User: The target is a DUF551 domain-containing protein from Enterobacterales: MSWISVDDELPKVTRSFELFIINSDKGIGVAYYSPHDGFKNVHINGSVQHSHHDITHWMQLPHPPASK

The starting antibody Fv, numbered sequentially along each chain: VH: EVQLVESGAEVKKPGASVKVSCKASGYTFTHRFIHWVRQAPGQRLEWMGWIKPSNGDTKYSQKFQDRVTITRDTSASTAYMELSSLRSEDTAIYYCARLSFLVSGSPNGGGREVLAYWGQGTLVTVSS VL: QSALTQPASVSGSPGQSITISCTGTSSDVELLRYVSWFQQHPGKAPKLMLYDVSERPSGVSSRFSGSKSGNTASLTISGLQAEDEADYYCSSFADPYDPVFGGGTKLTVL

Co-folded model of the target and the binder:
């Protein structure tokens, strides 16, 4: 998997909200995305709350590990 | 901290060209588009075009596409805007601005594209 | 692409609240979904005051607030101060990355 720039392409979602890995000025984390609302509910590692995040890239979550 | 620092003021004659530079710092230059926006005295902000610094792709507004060339030097973290065949109505302040995708930290807060960071502007005066 | 329409000027007295409107055409309701607002003092670059309709960046006074209703976005400045005298622009994007600017509104503080 490789990073996709938000300046190149935004996530394509199959439902109202879907979770993605994101890169930001505050570090790597996760966020929900919808076409209507953009990225929401950014979570970055650590306890510090940030007033905003500047998202640069995203990638899809990996598929769950195989059961076999 | 994100900063965009532009080259100094220019005085040109009609028919000449001008090249304005925009040096970026405080972030990875290839990660974000740089836009060029100008403002003639007492006039509105006017978009000229953007560049994708990672590969050099550009898009120009229809008004300027015949006269504007936007380039970059990734080793210098610098974008350039060149406007040719200058006329007196090209007298303006020329800004570079960096695209951002700002997302609020507030509960349920979202975010989208915004030109969050601007250079200080470069005055280009075209007079005979 | 469609224009964002702003009044040419507004005025107010110190301590009052004022509102600046930004109206899209009826076919461009999406331009107002995540509008941003810029303040510009003479000779200075535009400064981002609000994004995504109503979100304030760090360092912007809570006297600045934003809202949207139908095809009109609004910037409200409460407790008007002399330093608020400036030009104000609304902005959004047509196509993912083509910015659109309103014509600007000159705010005079009397």
């Amino acid at each position: 998997m490789s990073w996709i720039s938000v300046d190149d392409e935004l996530p394509k979602v199959t439902r109202s909200f879907e979770l993605f890995i994101i890169n930001s000025d505050k570090g790597i984390g996760v966020a929900y995305y919808s076409p209507h609302d953009g990225f929401k509910n950014v979570h970055i590692n650590g306890s510090v709350q940030h007033s905003h995040h500047d998202i640069t890239h995203w990638m899809q979550l990996p598929h769950p590990p195989a059961s076999k | 901290e994100v900063q965009l620092v532009e080259s100094g003021a220019e005085v040109k004659k009609p028919g000449a060209s001008v090249k304005v530079s925009c040096k970026a710092s405080g972030y990875t230059f290839t990660h974000r588009f740089i836009h060029w926006v100008r403002q003639a005295p007492g006039q509105r902000l006017e978009w000229m075009g953007w560049i994708k610094p990672s590969n050099g792709d550009t898009k120009y507004s229809q008004k300027f596409q015949d006269r504007v060339t936007i380039t970059r030097d990734t080793s210098a973290s610098t974008a350039y805007m060149e406007l040719s065949s200058l006329r007196s109505e090209d007298t303006a302040i020329y800004y570079c601005a960096r695209l951002s995708f700002l997302v609020s930290g507030s509960p349920n807060g979202g975010g989208r594209e915004v030109l969050a960071y601007w250079g200080q502007g470069t005055l280009v005066t075209v007079s005979s | 692409q469609s224009a964002l329409t702003q009044p040419a000027s507004v005025s107010g007295s110190p301590g009052q609240s004022i509102t600046i409107s930004c109206t899209g055409t009826s076919s461009d309701v999406e331009l107002l979904r995540y509008v941003s607002w810029f303040q510009q003092h003479p000779g200075k670059a535009p400064k981002l005051m609000l994004y995504d309709v109503s979100e304030r960046p760090s360092g912007v006074s809570s006297r600045f607030s934003g809202s949207k209703s139908g095809n009109t976005a609004s910037l409200t400045i409460s407790g008007l101060q002399a330093e608020d005298e400036a030009d104000y622009y609304c902005s959004s994007f047509a196509d993912p990355y083509d910015p659109v600017f309103g014509g600007g509104t000159k705010l005079t503080v009397l």

All structures and outcomes here come from computational prediction, so real binding may differ.

The first trial is heavy V103L with light Y51F. Heavy Val103, in CDR-H3, rests against target Phe39, Val42 and Ile55, while light framework Tyr51 grazes target His52. How does the variant's affinity compare with the reference, meaning the best design so far?

Advisor: It is predicted to fall short, with no reliable binding pose. Leucine may fit valine's hydrophobic niche poorly, but either mutation could be responsible.

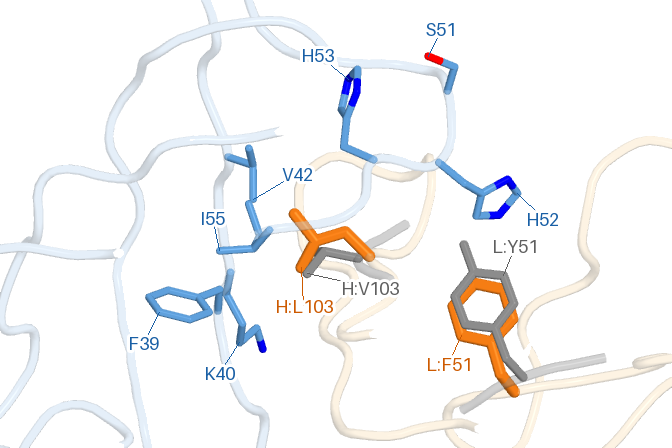
Heavy V103L and light Y51F near target Phe39, Val42, His52 and Ile55, with old side chains gray, new ones orange and target residues blue. The close-ups each come from a single predicted structure, whose polar contacts are dashed; the text goes by what most predictions agree on, which may be fewer bonds.

User: Consider heavy S104N/G109A, in CDR-H3. Ser104 brushes target Ser51 and His52, and Gly109 skims target Phe39, Lys40 and Asn41. Does this raise, lower or preserve binding?

Advisor: It lowers predicted binding and leaves the pose uncertain. Both residues grow, which might disturb the loop's shape.

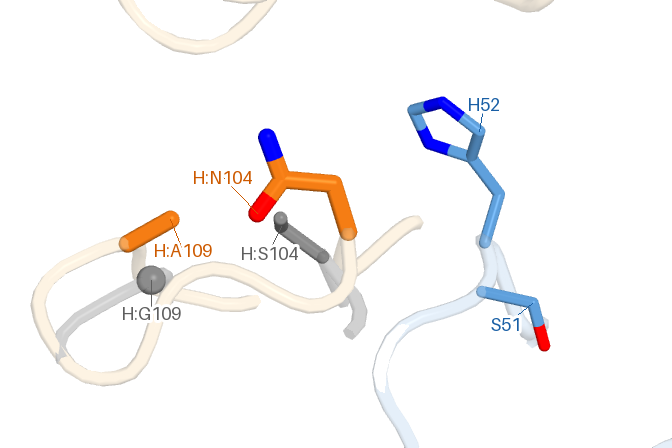
Heavy S104N/G109A with target Ser51 and His52.

User: Light Ser58, in CDR-L2, hydrogen-bonds to target Ser51. Would S58G be a gain or a loss?

Advisor: Neither, by prediction. Glycine makes no lasting contact, and light Tyr97 loses its bond to target Asp7's backbone, so both bonds seem dispensable.

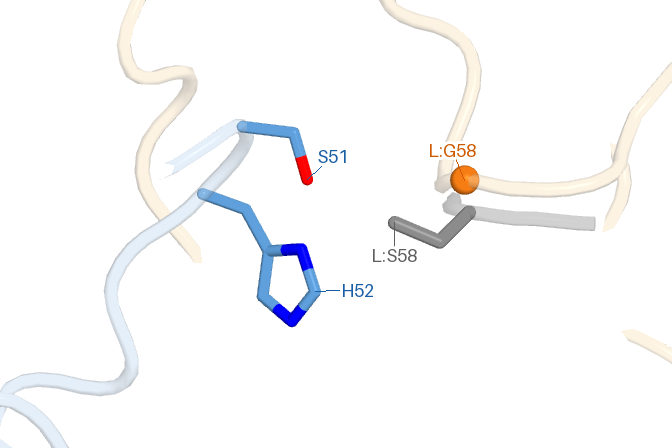
Light S58G with target Ser51 and His52.

User: Evaluate light S58G combined with heavy G105S. Heavy Gly105 shares a backbone hydrogen bond with target Ser51.

Advisor: Computed affinity is about the same. Heavy Ser105 keeps that bond and adds another through its hydroxyl, while light Gly58 only grazes target His52. Heavy Val103 trades target Phe39 for His53, and the shifts may roughly cancel.

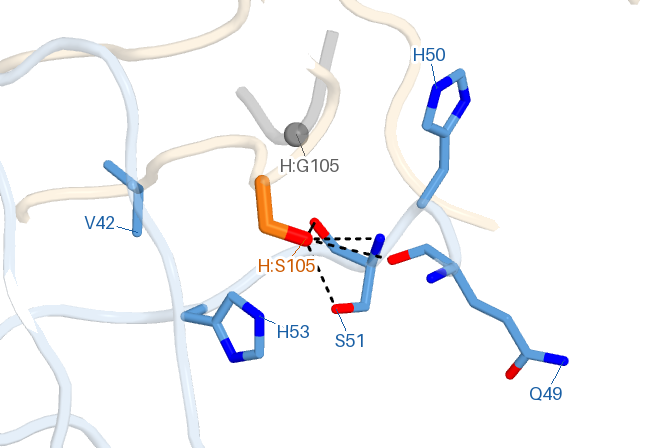
Heavy G105S with target Gln49, His50 and Ser51.

User: Heavy Gly110 lightly touches target Phe39 and Lys40. True or false: G110F would cost some binding.

Advisor: True, binding is predicted to drop, and no dependable pose emerges. The loop may need glycine's small size or backbone freedom here.

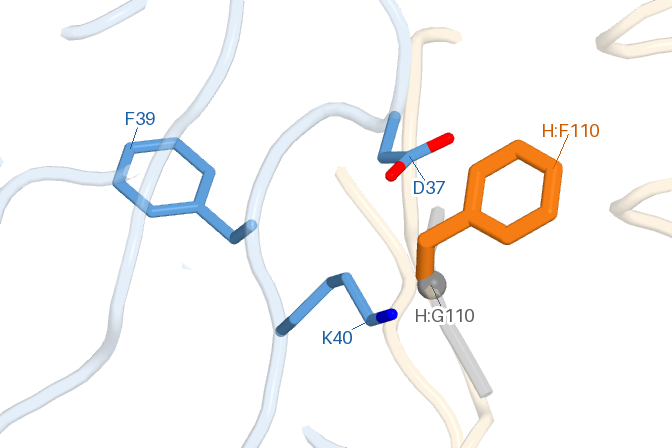
Heavy G110F with target Asp37, Phe39 and Lys40.

User: Heavy Leu102 lies against target Asp54, and heavy Ser104 brushes target Ser51 and His52. How does L102V/S104V compare with the reference?

Advisor: It falls short in predicted affinity, without a trustworthy pose. Two valines, branched close to the backbone, might constrain the loop, though their effects cannot be separated.

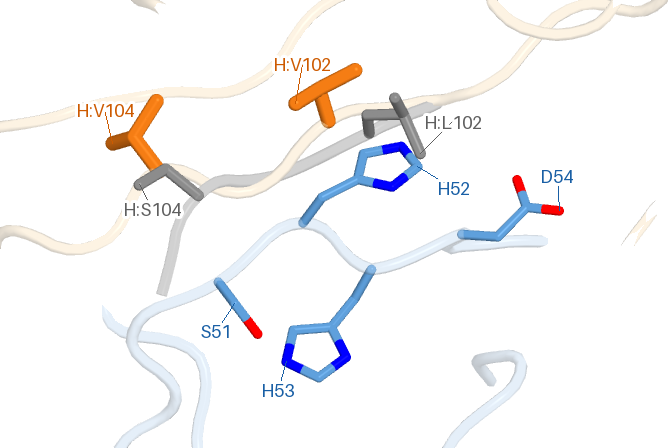
Heavy L102V/S104V with target Ser51, His52 and Asp54.

User: Consider heavy G110Y with light Y97L. Heavy Gly110 skims target Phe39 and Lys40. Light Tyr97, in CDR-L3, leans on target Asp7 and hydrogen-bonds to the backbone there and at Val6. What happens to binding?

Advisor: It is expected to weaken, and the pose is unresolved. A ring at heavy 110 fared poorly before, and leucine lacks tyrosine's hydroxyl, so both may contribute.

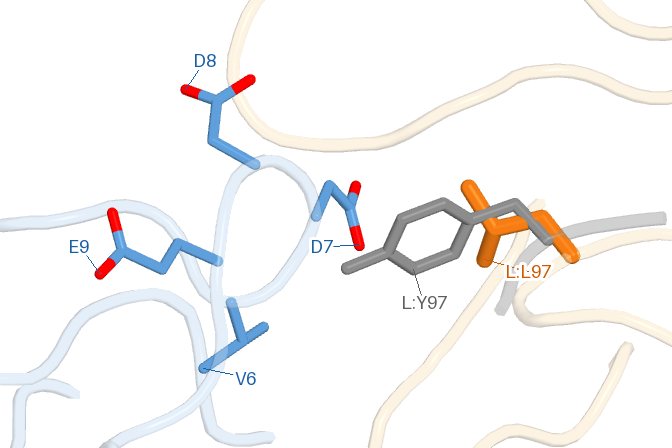
Light Y97L with target Val6, Asp7, Asp8 and Glu9.

User: Heavy Arg98 forms a salt bridge with target Asp54, and heavy Ser100 hydrogen-bonds to it. Would R98E/S100G be a gain or a loss?

Advisor: A predicted loss, with no convincing pose. The pair removes a hydroxyl and puts negative charge beside the aspartate, probably replacing attraction with repulsion.

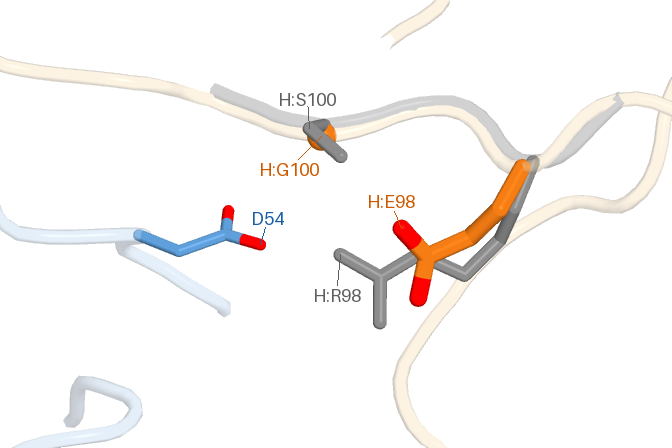
Heavy R98E/S100G with target Asp54.

User: Evaluate heavy G109Y, at the glycine that skims target Phe39, Lys40 and Asn41.

Advisor: Predicted affinity falls sharply, and the complex cannot be placed reliably. This stretch of CDR-H3 may need a turn that glycine makes most easily.

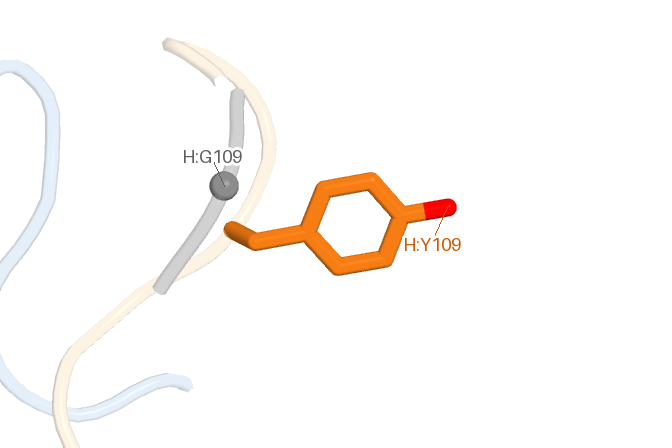
Heavy G109Y, with no target residue close enough to draw.

User: Heavy Leu99, in CDR-H3, just reaches target Asp7. True or false: L99F would cost some binding.

Advisor: False; it gains a great deal of predicted binding and becomes the reference. Phe99 sits against target Asp7, heavy Asn108 bonds to target Asn41, and light Tyr97 settles against target Val6. Heavy Phe101 loses its packing with target Ile55, and light Tyr97 its bond to Asp7. The larger ring probably fills spare room and steadies the loop.

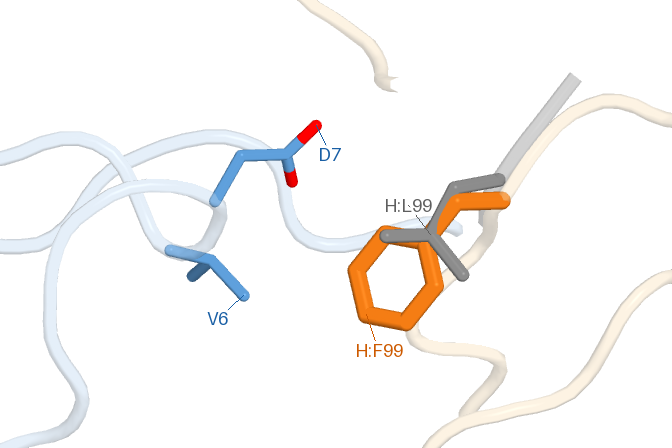
Heavy L99F with target Val6 and Asp7.

User: In CDR-H1, heavy Arg32 forms salt bridges with target Asp7 and Asp54. Heavy Phe33 rests on Asp7 and bonds to it through its backbone. How does R32K/F33L compare with the new reference?

Advisor: It falls far short in modelled affinity. Leu33 keeps its contacts, but Lys32 bridges only to Asp54, and heavy Ser100 and Gly105 lose their bonds to the target. Arginine's broad charged group probably spans both aspartates better, though the leucine may share the blame.

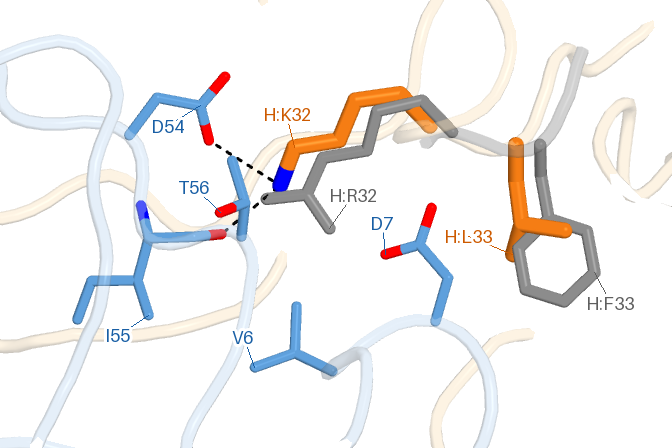
Heavy R32K/F33L with target Asp7, Asp54, Ile55 and Thr56.

User: Consider heavy G109K. In the current reference, Gly109 shares a backbone hydrogen bond with target Asn41. Does binding rise, fall or hold?

Advisor: It falls steeply in the prediction. That bond disappears, and lysine merely brushes target Phe39 and Lys40. Since the alanine and tyrosine variants also suffered, losing glycine is a likelier cause than charge.

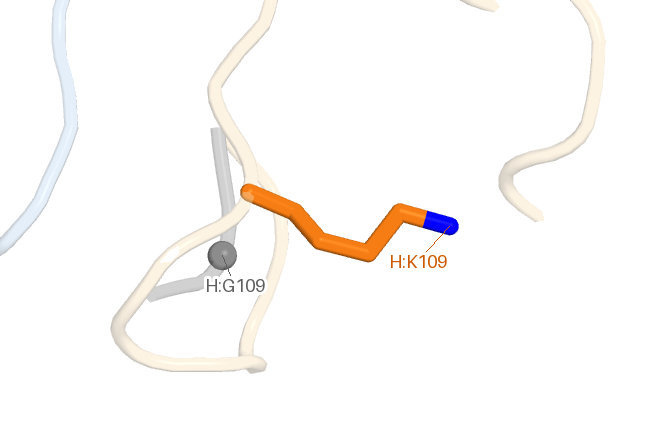
Heavy G109K, with no target residue near enough to show.

User: Would heavy F33M with light R33N be a gain or a loss? Heavy Phe33 contacts target Asp7, and light Arg33, in CDR-L1, lies against target His36.

Advisor: A predicted gain, and both mutations join the reference. Heavy Met33 retains the packing and backbone bond with Asp7, while light Asn33 hydrogen-bonds to His36. A short neutral amide may suit that histidine, but neither mutation is tested alone.

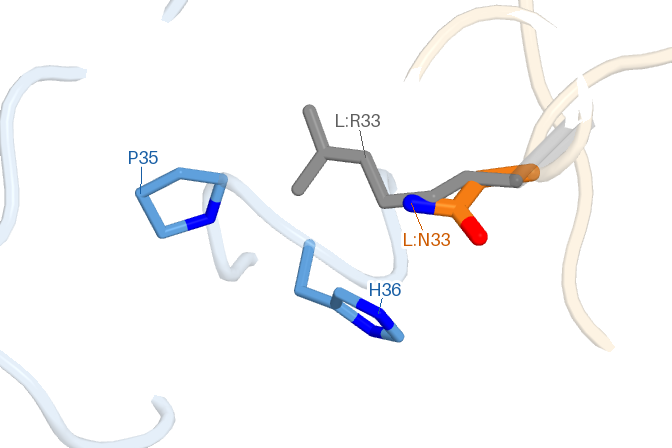
Light R33N with target Pro35 and His36.

User: Evaluate heavy F101Y with light Y34S. Heavy Phe101 nestles among target Val6, Leu10 and Phe39, and its backbone bonds to target Asp54 and Ile55. Light Tyr34 has no persistent target contact.

Advisor: Predicted affinity increases, and both are carried forward. Tyr101 keeps those contacts and adds a hydrogen bond to target Phe39's backbone, while heavy Arg112 leaves target Gly38 and gains a bond to His36's backbone. The hydroxyl plausibly anchors the ring. Light Ser34 still makes no stable contact, but could help indirectly.

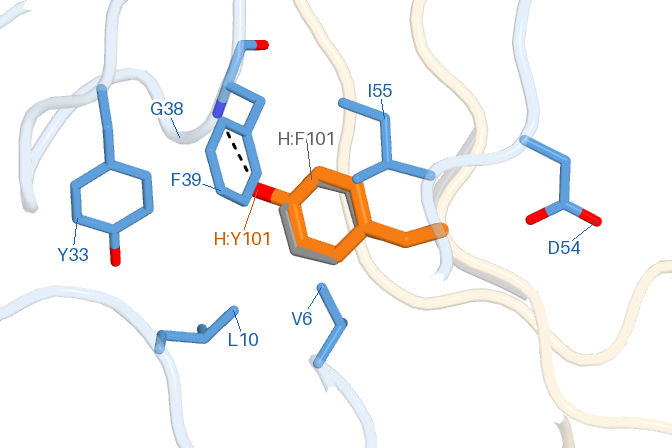
Heavy F101Y with target Val6, Leu10, Phe39 and Ile55.

User: Heavy Val103 sits against target Phe39, Val42 and Ile55 and shares a backbone bond with His53. True or false: V103M would cost some binding.

Advisor: True, much of the predicted binding is lost. Methionine keeps those contacts and adds others with target His52 and His53, but heavy Ser100 loses its bond to target Asp54, and heavy Gly105 its bond to target Ser51. As leucine also fared poorly, longer side chains probably push the loop out of position.

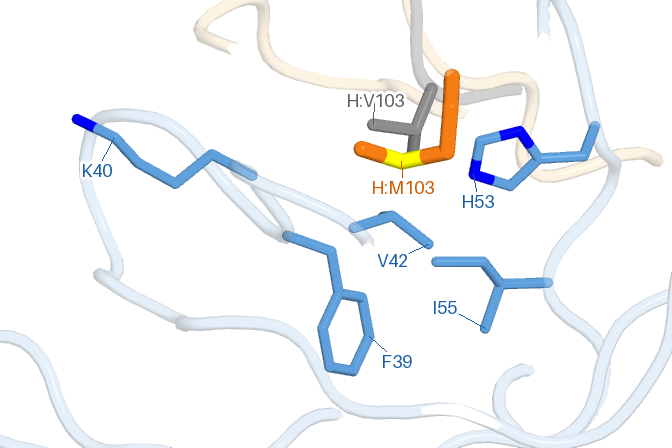
Heavy V103M with target Phe39, Val42, His53 and Ile55.

User: Heavy Ser104 grazes target Ser51 and His52. Light Tyr97 now touches target Val6, Asp7 and Asp8 and hydrogen-bonds to the backbone of Val6 and Glu9. How does heavy S104G with light Y97F compare with the reference?

Advisor: It is predicted to fall short. Light Phe97 touches only Asp7 and Asp8 and makes neither bond. Heavy Gly104 grazes the same residues as before, but heavy Gly105 and Asn108 lose their bonds to the target. Either the missing tyrosine hydroxyl or a looser loop could explain it.

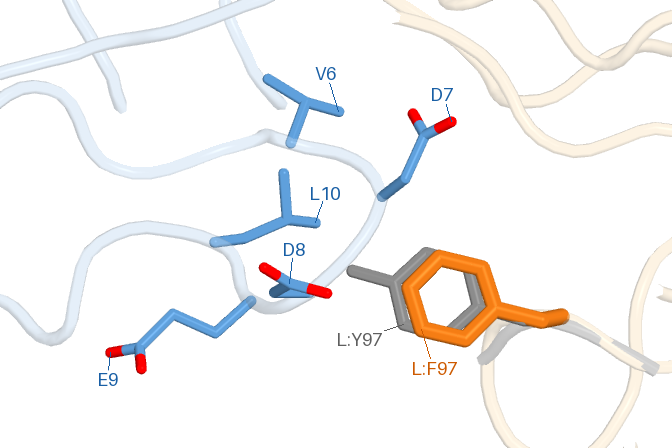
Light Y97F with target Val6, Asp7, Asp8 and Glu9.

User: Which design is best overall, and what does this target want from a binder?

Advisor: The best carries heavy F33M/L99F/F101Y and light R33N/Y34S: VH: EVQLVESGAEVKKPGASVKVSCKASGYTFTHRMIHWVRQAPGQRLEWMGWIKPSNGDTKYSQKFQDRVTITRDTSASTAYMELSSLRSEDTAIYYCARFSYLVSGSPNGGGREVLAYWGQGTLVTVSS VL: QSALTQPASVSGSPGQSITISCTGTSSDVELLNSVSWFQQHPGKAPKLMLYDVSERPSGVSSRFSGSKSGNTASLTISGLQAEDEADYYCSSFADPYDPVFGGGTKLTVL

It is predicted to bind far better than the start, with a confidently modelled interface.

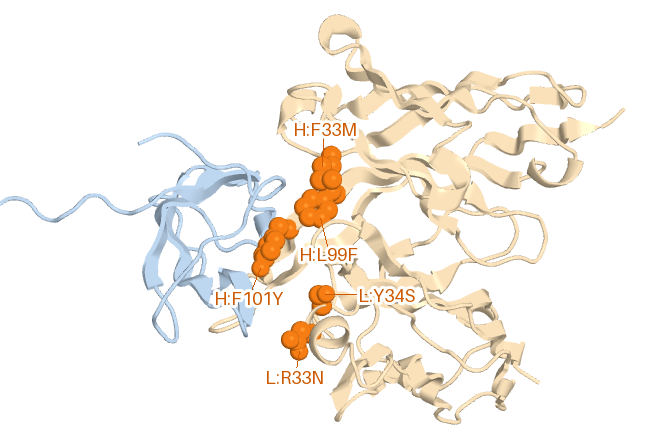
The whole final complex, with the target pale blue, the binder pale orange and the side chains that differ from the start as orange spheres.

The predictions favor positive and polar groups facing the target's aspartates: heavy Arg32 between Asp7 and Asp54, heavy Arg98 and Ser100 at Asp54, and heavy Lys52 at Asp8, though that lysine is untested.

They also favor closely fitted packing: phenylalanine at heavy 99 against target Asp7, tyrosine at heavy 101 among target Val6, Leu10 and Phe39, and compact valine at heavy 103 against target Phe39, Val42 and Ile55. Tyrosines at heavy 101 and light 97 offer hydroxyls to the target's backbone, although the evidence for both comes from paired mutations. Heavy 33 accepts methionine, and light 58 and heavy 105 tolerate small changes.

The predictions argue against negative charge near target Asp54, longer side chains at heavy 103, and replacing the glycines at heavy 109 and 110. Extra contacts appear to be worth little if they cost CDR-H3 its hydrogen bonds to the target.